Changing an antibody Fv against the Rieske iron-sulfur subunit

The target is the cytochrome bc1 complex Rieske iron-sulfur subunit from Actinomycetes: MAAAGVGVTACSGPDEHNPRLPDPNAQATIAKSAVPEGSGVIVGEFVVTQPEKGEFAAYSAACPHQGCNVTDVVGDTIQCACHGSQFAVADGSMTQGPATTGLTPATVTEDGDELQLTA

The starting antibody Fv, numbered sequentially along each chain, is: VH: EVQLVESGGGVVQPGGSLRLSCVASGFTFSDSRMNWVRQAPGKGLEWVAFVSRKGSRKYYAESVRGRFTISRDDSKNTVFLQMDSLRPEDTAIYYCAKTDPLGGSDLHRSLLGHWGQGTLVTVSS VL: QSALTQPASVSGSPGQSITISCTGTSSDPGRRYYVSWYRQHPGEAPKAIIFDDSKRLSGISNRFSGSKFGNTASLTISGLQAEDEADYYCAATKGPYTWLFGGGTKVTVL

Backbone model:
Amino acid sequence: MAAAGVGVTACSGPDEHNPRLPDPNAQATIAKSAVPEGSGVIVGEFVVTQPEKGEFAAYSAACPHQGCNVTDVVGDTIQCACHGSQFAVADGSMTQGPATTGLTPATVTEDGDELQLTA
Amino acid sequence: EVQLVESGGGVVQPGGSLRLSCVASGFTFSDSRMNWVRQAPGKGLEWVAFVSRKGSRKYYAESVRGRFTISRDDSKNTVFLQMDSLRPEDTAIYYCAKTDPLGGSDLHRSLLGHWGQGTLVTVSS
Amino acid sequence: QSALTQPASVSGSPGQSITISCTGTSSDPGRRYYVSWYRQHPGEAPKAIIFDDSKRLSGISNRFSGSKFGNTASLTISGLQAEDEADYYCAATKGPYTWLFGGGTKVTVL
């Protein structure tokens, strides 16, 4: 159920004691207009943020704690529902454990009115 | 041609204040992200402060947090550094530097691509 | 706290190659560092010479090359010339807004 309605993997990975690793082959596309200013959105294996208008950053959605992708962006906070880790929209840094590191950066490239996201 | 011209340096006693200015030309200033970087005599470079395009995000090195304030006035193409509670270790040449984007809109890909010639601040009793 | 470590000095004779290392510590594993290099001649402001770890800025001689393996970036100057005598700094972003500089390396041409 959770995986069907959300662009994230299931809440549990194959090994709960290992961090979920970024997918090196992941890619995604999103319209610039779909990324809320001051916030962000999850697209496939990525979270893309727009801390100020026209400035974008992308991160792997893989939560560095274990087992999960991040699940939601609420205002300026990126959330992982599996164990409650949180990360800042502004820079991907960890703001609440149990994760001990921030999100892994990914590449964003402009293509007209769209953004191309790659690992 | 991008130009950054700093001013406002001088000699001040410990505990004093100075306000540095950096006047920019040769680019659309309102689209720029700006920094101050300092260099103590005979020492290396130390990043000091950052201000975003809209001025809504400001970041500081721990060594100056609470004492220095970066700001910008886009109508004057100017970035400022207000330095309060100055200490002898703040003695340095202060450079204004522009963050140049390298991947268009990608915040993670950037460079300190343009620098002013600096203004000297000496904190001495 | 986390610093970029560079040798204090490196020297070479004209025509030789030298390499300057820049080693970081990872206090935020999973973060990707893009390293840039800056040259500062005496009495002048720094100027960027290398970005994105290995790409030269326009006008920078192909004698300058950059690379990165693991947590160590390197700047190599081949065919060393007198004008290369300067201080060299590596820098990386610490997140999208803030910068961390190495301690600097004085290059002397003998």

Every structure here is a computed model of target and binder, and every binding outcome is predicted from such models rather than measured.

The first step puts tyrosine in place of heavy Arg57, which rests against target Pro51 and hydrogen-bonds to its backbone. The calculation strongly favors the change, and this design becomes the current lead. Tyrosine keeps those contacts and also reaches target Glu52 and Ala90, while neighboring heavy residues engage Glu52 more closely. The ring probably helps seat the loop.

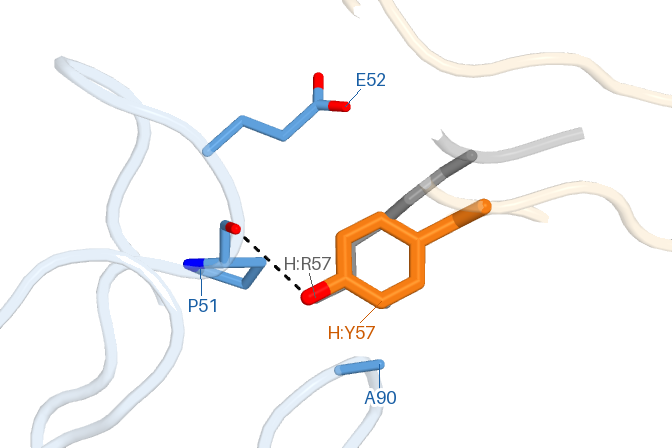
Tyrosine (orange) in place of heavy Arg57 (gray), with target Pro51, Glu52 and Ala90 (blue). Throughout, dashed lines are the polar contacts of just the one model drawn; a bond that most other predictions lack is treated as absent in the text.

Next come lysine in place of heavy Ser105 and glutamine in place of heavy Asp106. The serine hydrogen-bonds to target Glu110 and pairs backbones with target Phe56; the aspartate bonds to the backbone of target Val108. The pair is strongly disfavored. Lysine gains a salt bridge to Glu110, but the bonds to Phe56 and Val108 vanish, suggesting that charge pairing cannot make up for them.

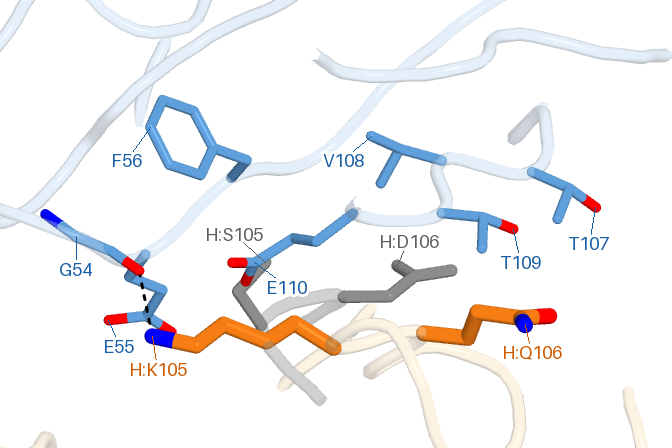
Lysine at heavy 105 and glutamine at heavy 106, with target Phe56, Val108 and Glu110.

Proline in place of heavy Ser56, which hydrogen-bonds to target Glu52, is tried with leucine in place of light Arg31, which touches target Thr104. This is predicted to be damaging. Neither new residue holds a steady contact, and the bonds around Glu52 rearrange. Proline lacks both a hydroxyl and a backbone NH to donate, though either change could be responsible.

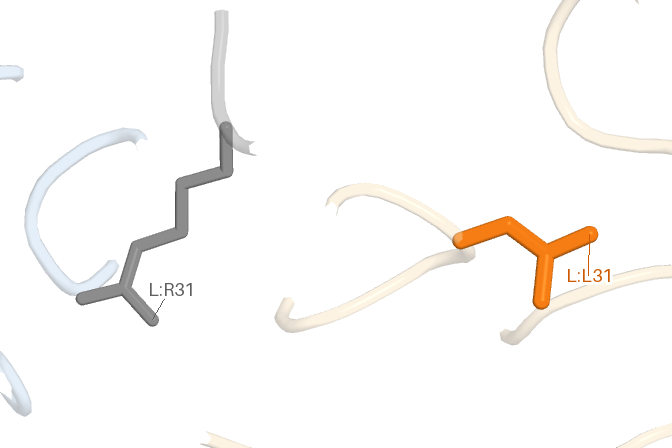
Leucine in place of light Arg31, with the old binder laid onto the new pose.

The next step puts histidine in place of heavy Arg53, which forms a salt bridge with target Glu55, and serine in place of heavy Asp106, the partner of target Val108. The calculation strongly disfavors it. Histidine hydrogen-bonds to target Glu52 and Glu55 without the salt bridge, and serine only grazes Val108. Both losses plausibly contribute.

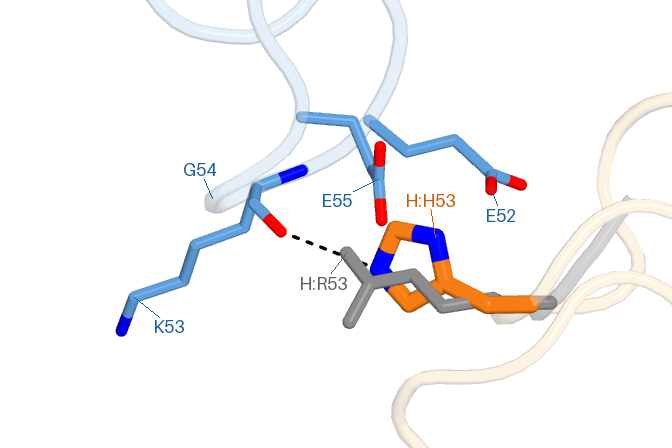
Histidine in place of heavy Arg53, with target Glu52 and Glu55.

Heavy Leu107 lies against target Pro51, Glu55, Phe56 and Ala57 and pairs backbones with Phe56, while light Pro96 touches target Asp91. Asparagine in place of the leucine, with tryptophan in place of the proline, is predicted to be very damaging. The model finds no reliable placement for the binder, so contacts cannot explain why. Lost nonpolar packing and crowding by tryptophan are both possible.

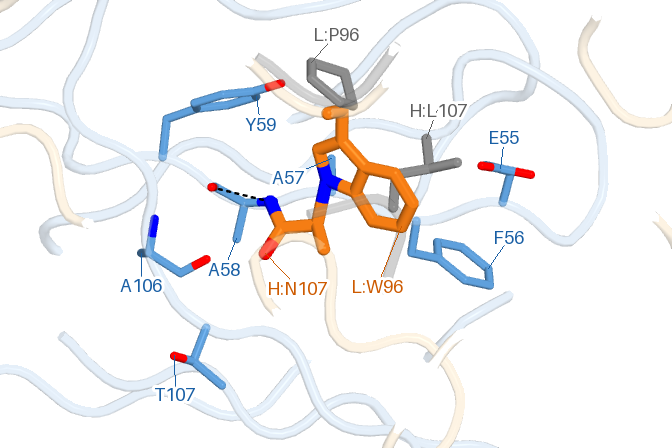
Asparagine at heavy 107 and tryptophan at light 96, with target Phe56, Ala57 and Tyr59.

Tyrosine then goes in place of heavy Arg33, another salt-bridge partner of target Glu55. This single change is strongly disfavored. The ring touches Glu55 but cannot balance its charge, and heavy Ser56 lets go of target Glu52. A positive side chain appears to matter here.

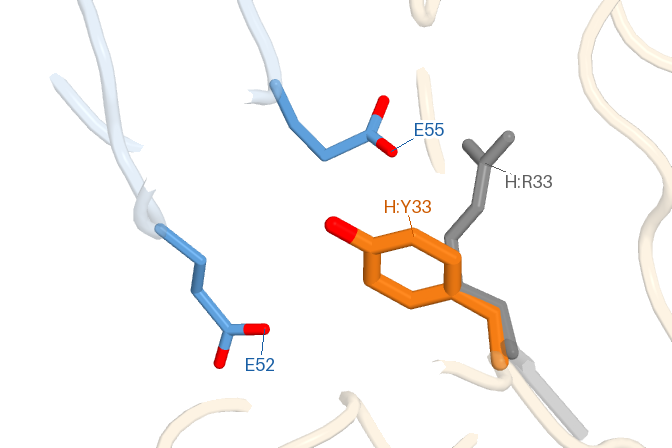
Tyrosine in place of heavy Arg33, with target Glu52 and Glu55.

Valine in place of light Asp28 alters a residue with no lasting target contact. It is predicted to be tolerated, and the current lead stays. Valine makes no steady contact either, which probably explains the indifference.

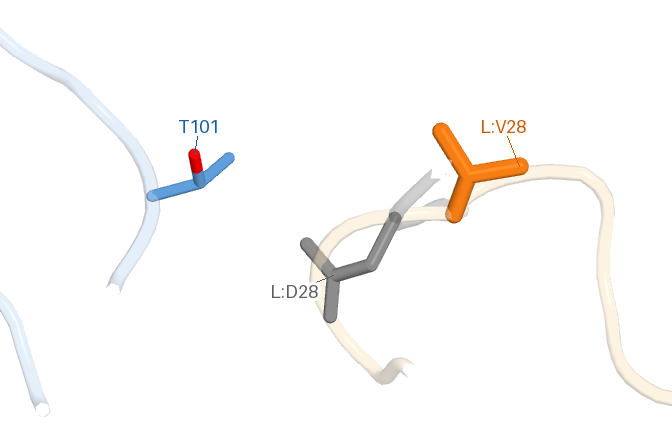
Valine in place of light Asp28, with target Thr101.

Asparagine in place of heavy Ser52 changes a hydrogen-bond partner of target Glu52. The calculation finds little difference, and the change is not kept. Asparagine preserves the bond and adds packing, but heavy Ser56 loses its hydrogen bonds to that glutamate, so gains and losses may cancel.

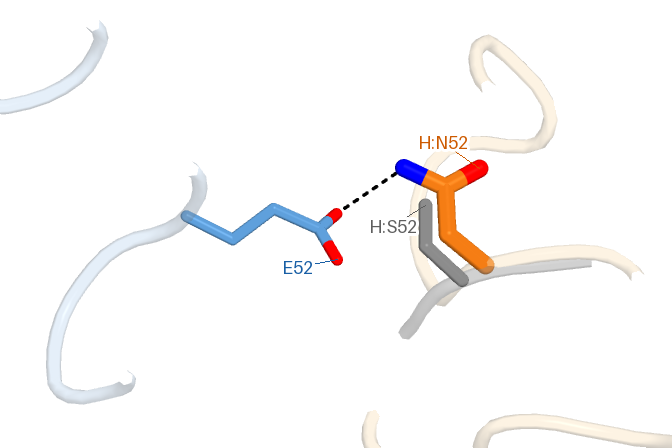
Asparagine in place of heavy Ser52, with target Glu52.

The following step combines tyrosine in place of heavy Ser105, which sits against target Phe56 and Glu110, with alanine in place of light Gly30, which brushes target Thr104. It is disfavored. Tyrosine retains the serine's contacts and adds target Lys32, while alanine remains marginal. These contacts do not explain the result.

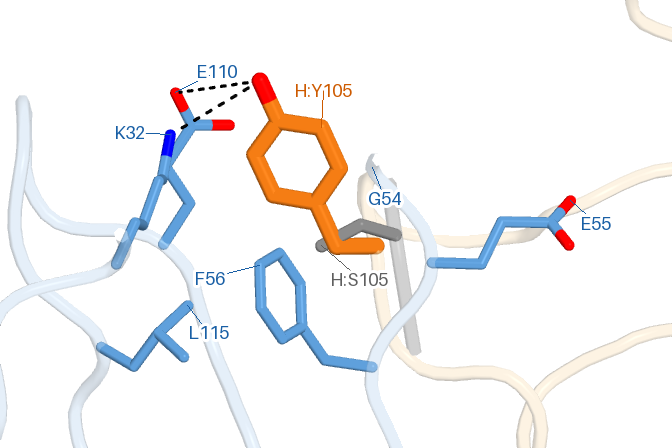
Tyrosine in place of heavy Ser105, with target Lys32, Phe56 and Glu110.

Valine in place of heavy Ser105, beside target Phe56 and Glu110, comes with leucine in place of heavy Pro101, which has no steady contact. The pair is predicted to be advantageous, and both join Tyr57 in the current lead. Valine keeps the backbone pairing with Phe56 and adds packing against target Thr109, while heavy Arg109 reaches target Thr107. A compact, branched residue may suit this strand-like pairing, but leucine, though still without steady contact, could help by reshaping the loop.

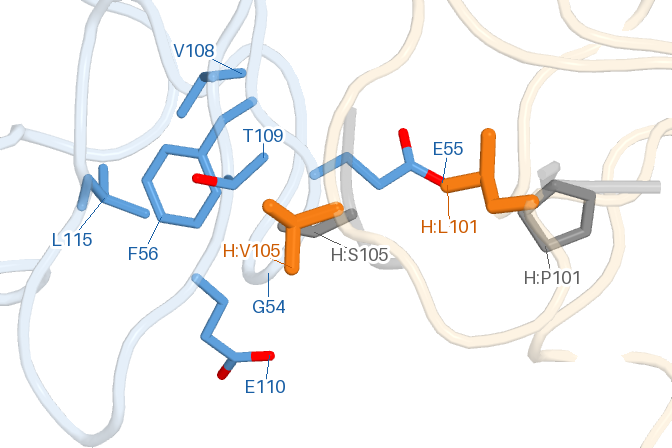
Valine at heavy 105 and leucine at heavy 101, with target Phe56, Thr109 and Glu110.

Heavy Arg53 now forms salt bridges with target Glu52 and Glu55 and bonds to the backbone of target Lys53. Tryptophan in its place is disfavored by the calculation. It retains only packing and a backbone hydrogen bond with Glu52. Aromatic bulk seems a poor substitute for charge beside these glutamates.

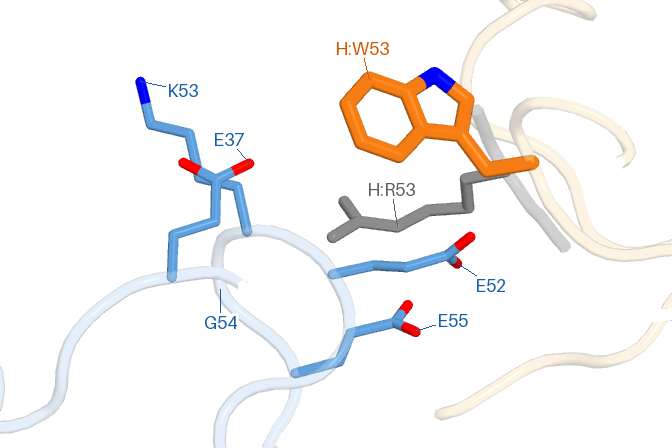
Tryptophan in place of heavy Arg53, with target Glu52, Lys53 and Glu55.

Isoleucine in place of that same heavy Arg53 is paired with threonine in place of heavy Ser52, which bonds to target Glu52. The combination is predicted to be damaging. Threonine keeps its bond, but isoleucine gives up the salt bridges, and heavy Tyr57 loses its bond to target Pro51. Missing charge is again a likely cause.

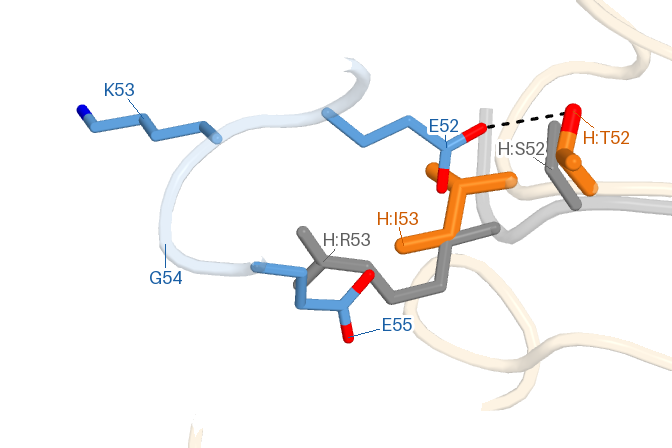
Threonine at heavy 52 and isoleucine at heavy 53, with target Glu52 and Glu55.

Next, asparagine goes in place of heavy Asp106, which hydrogen-bonds to the backbone of target Val108. The calculation strongly disfavors this. Asparagine still touches Val108, but the bond is gone, and heavy His108 and Arg109 lose some packing. Since the side chains are nearly the same size, the carboxylate itself probably matters, as a strong acceptor for a backbone NH.

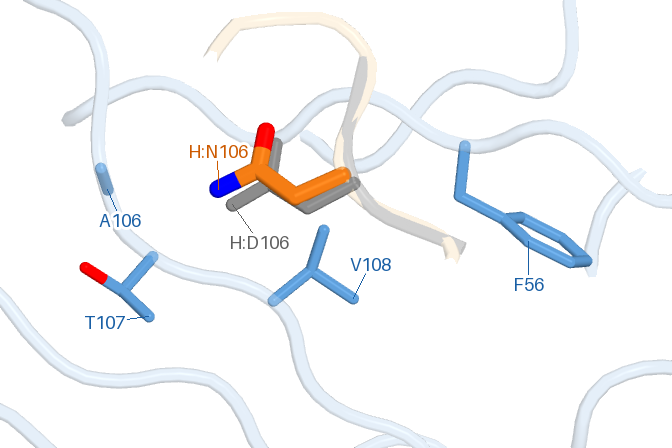
Asparagine in place of heavy Asp106, with target Phe56, Thr107 and Val108.

Another step puts lysine in place of heavy Tyr59, which hydrogen-bonds to target Asp91, and tryptophan in place of heavy Asp106, bonded to target Val108. It is predicted to be very damaging. No dependable complex emerges, so there are no contacts to interpret, although losing the aspartate could alone be enough.

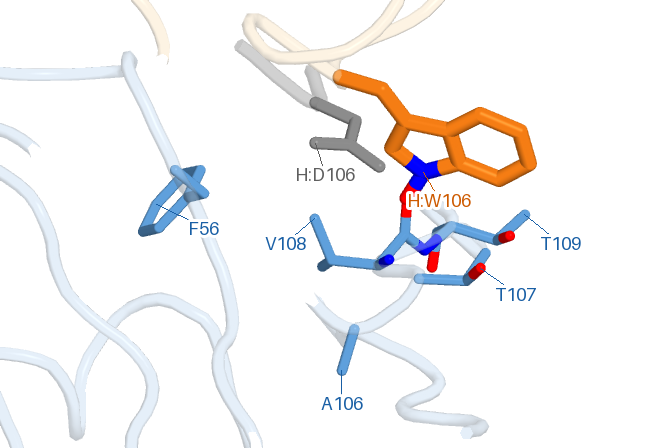
Tryptophan in place of heavy Asp106, with target Phe56, Val108 and Thr109.

Tyrosine in place of heavy Asp106 and alanine in place of light Pro96 alter the partners of target Val108 and Asp91, respectively. The design is strongly disfavored. Tyrosine bonds to the backbone of target Glu110 instead of Val108, and alanine scarcely reaches the target. The relocated bond apparently cannot stand in for the aspartate's, though alanine may add to the cost.

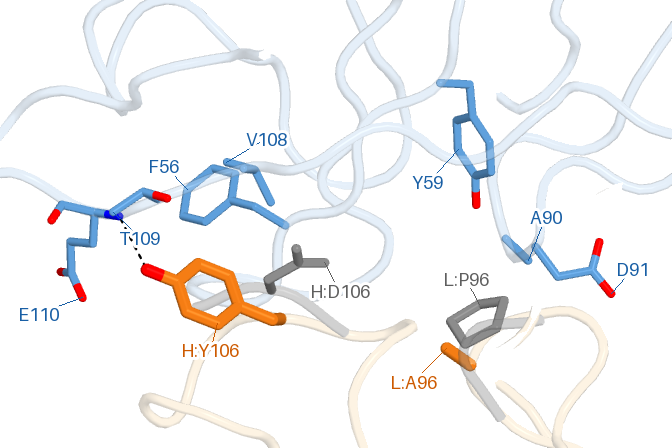
Tyrosine at heavy 106 and alanine at light 96, with target Asp91, Val108 and Glu110.

Asparagine in place of heavy Ser52 returns, now with serine in place of heavy Lys54. Both old residues hydrogen-bond to target Glu52, the lysine through its backbone, and the lysine also forms a salt bridge with target Glu37. The calculation favors the pair, and both enter the current lead. Each new side chain hydrogen-bonds to Glu52, and heavy Arg109 bonds to target Thr109, although the Glu37 bridge and some contacts of heavy Ser56 and Tyr57 disappear. Short donors may fit well around Glu52. Asparagine alone is neutral on an earlier lead, but serine is untested alone, so the credit stays with the pair.

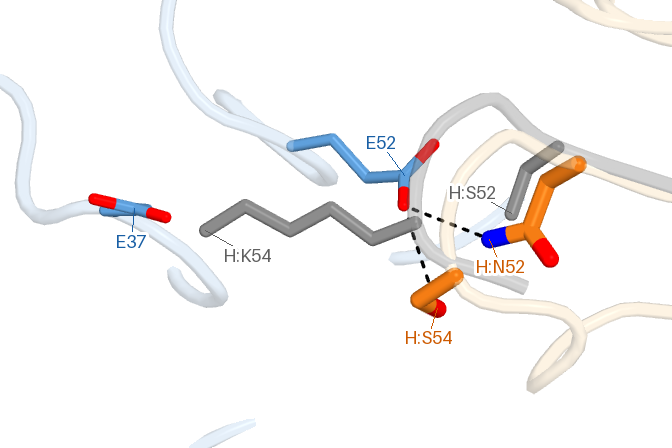
Asparagine at heavy 52 and serine at heavy 54, with target Glu37 and Glu52.

Arginine in place of heavy Tyr57, which lies against target Pro51 and Ala90, comes with arginine in place of heavy Ser110, which has no steady contact. This is disfavored. Heavy Arg57 touches only Ala90, heavy Arg110 finds no lasting partner, and heavy Tyr59 releases target Asp91. The result fits the earlier preference for tyrosine at 57, though Arg110 may share the cost.

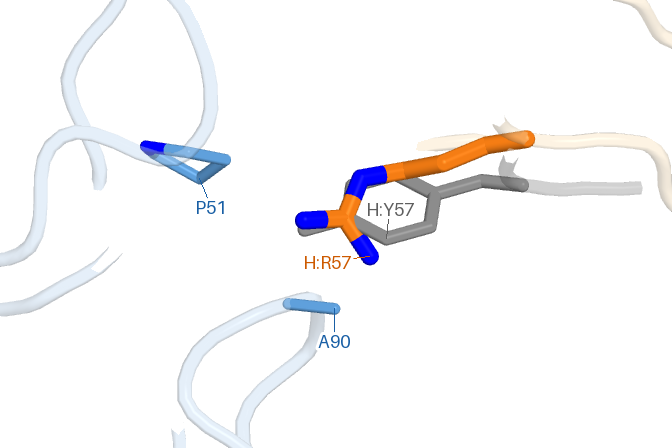
Arginine in place of heavy Tyr57, with target Pro51 and Ala90.

The best design overall carries heavy Asn52, Ser54, Tyr57, Leu101 and Val105, with the light chain unchanged. The calculation strongly favors it over the start and models its interface with confidence. Its sequence is: VH: EVQLVESGGGVVQPGGSLRLSCVASGFTFSDSRMNWVRQAPGKGLEWVAFVNRSGSYKYYAESVRGRFTISRDDSKNTVFLQMDSLRPEDTAIYYCAKTDLLGGVDLHRSLLGHWGQGTLVTVSS VL: QSALTQPASVSGSPGQSITISCTGTSSDPGRRYYVSWYRQHPGEAPKAIIFDDSKRLSGISNRFSGSKFGNTASLTISGLQAEDEADYYCAATKGPYTWLFGGGTKVTVL

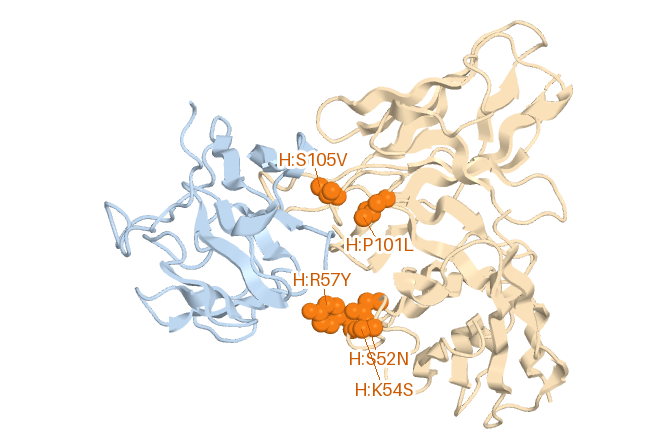
The final complex, with the target pale blue, the binder pale orange and the changed side chains as orange spheres.

The predictions favor a binder whose third heavy loop grips the target's backbone. Heavy Asp106 bonds to target Val108, and every design lacking it is strongly disfavored, even with asparagine there. On either side, heavy Val105 and Leu107 pair backbones with target Phe56 and supply nonpolar packing. Designs with lysine or tyrosine at 105, or asparagine at 107, fare worse, though each carries another change too.

Along the target's acidic loop, the predictions favor arginine at heavy 33 and 53 facing target Glu55, short hydrogen-bond donors at heavy 52 and 54 around target Glu52, and tyrosine at heavy 57 against target Pro51 and Ala90. Heavy Tyr59 and light Pro96 meet target Asp91 and seem worth keeping, although neither is changed alone. Above all, the calculation disfavors trading heavy Asp106 or either arginine for a neutral side chain, even one that still touches the target.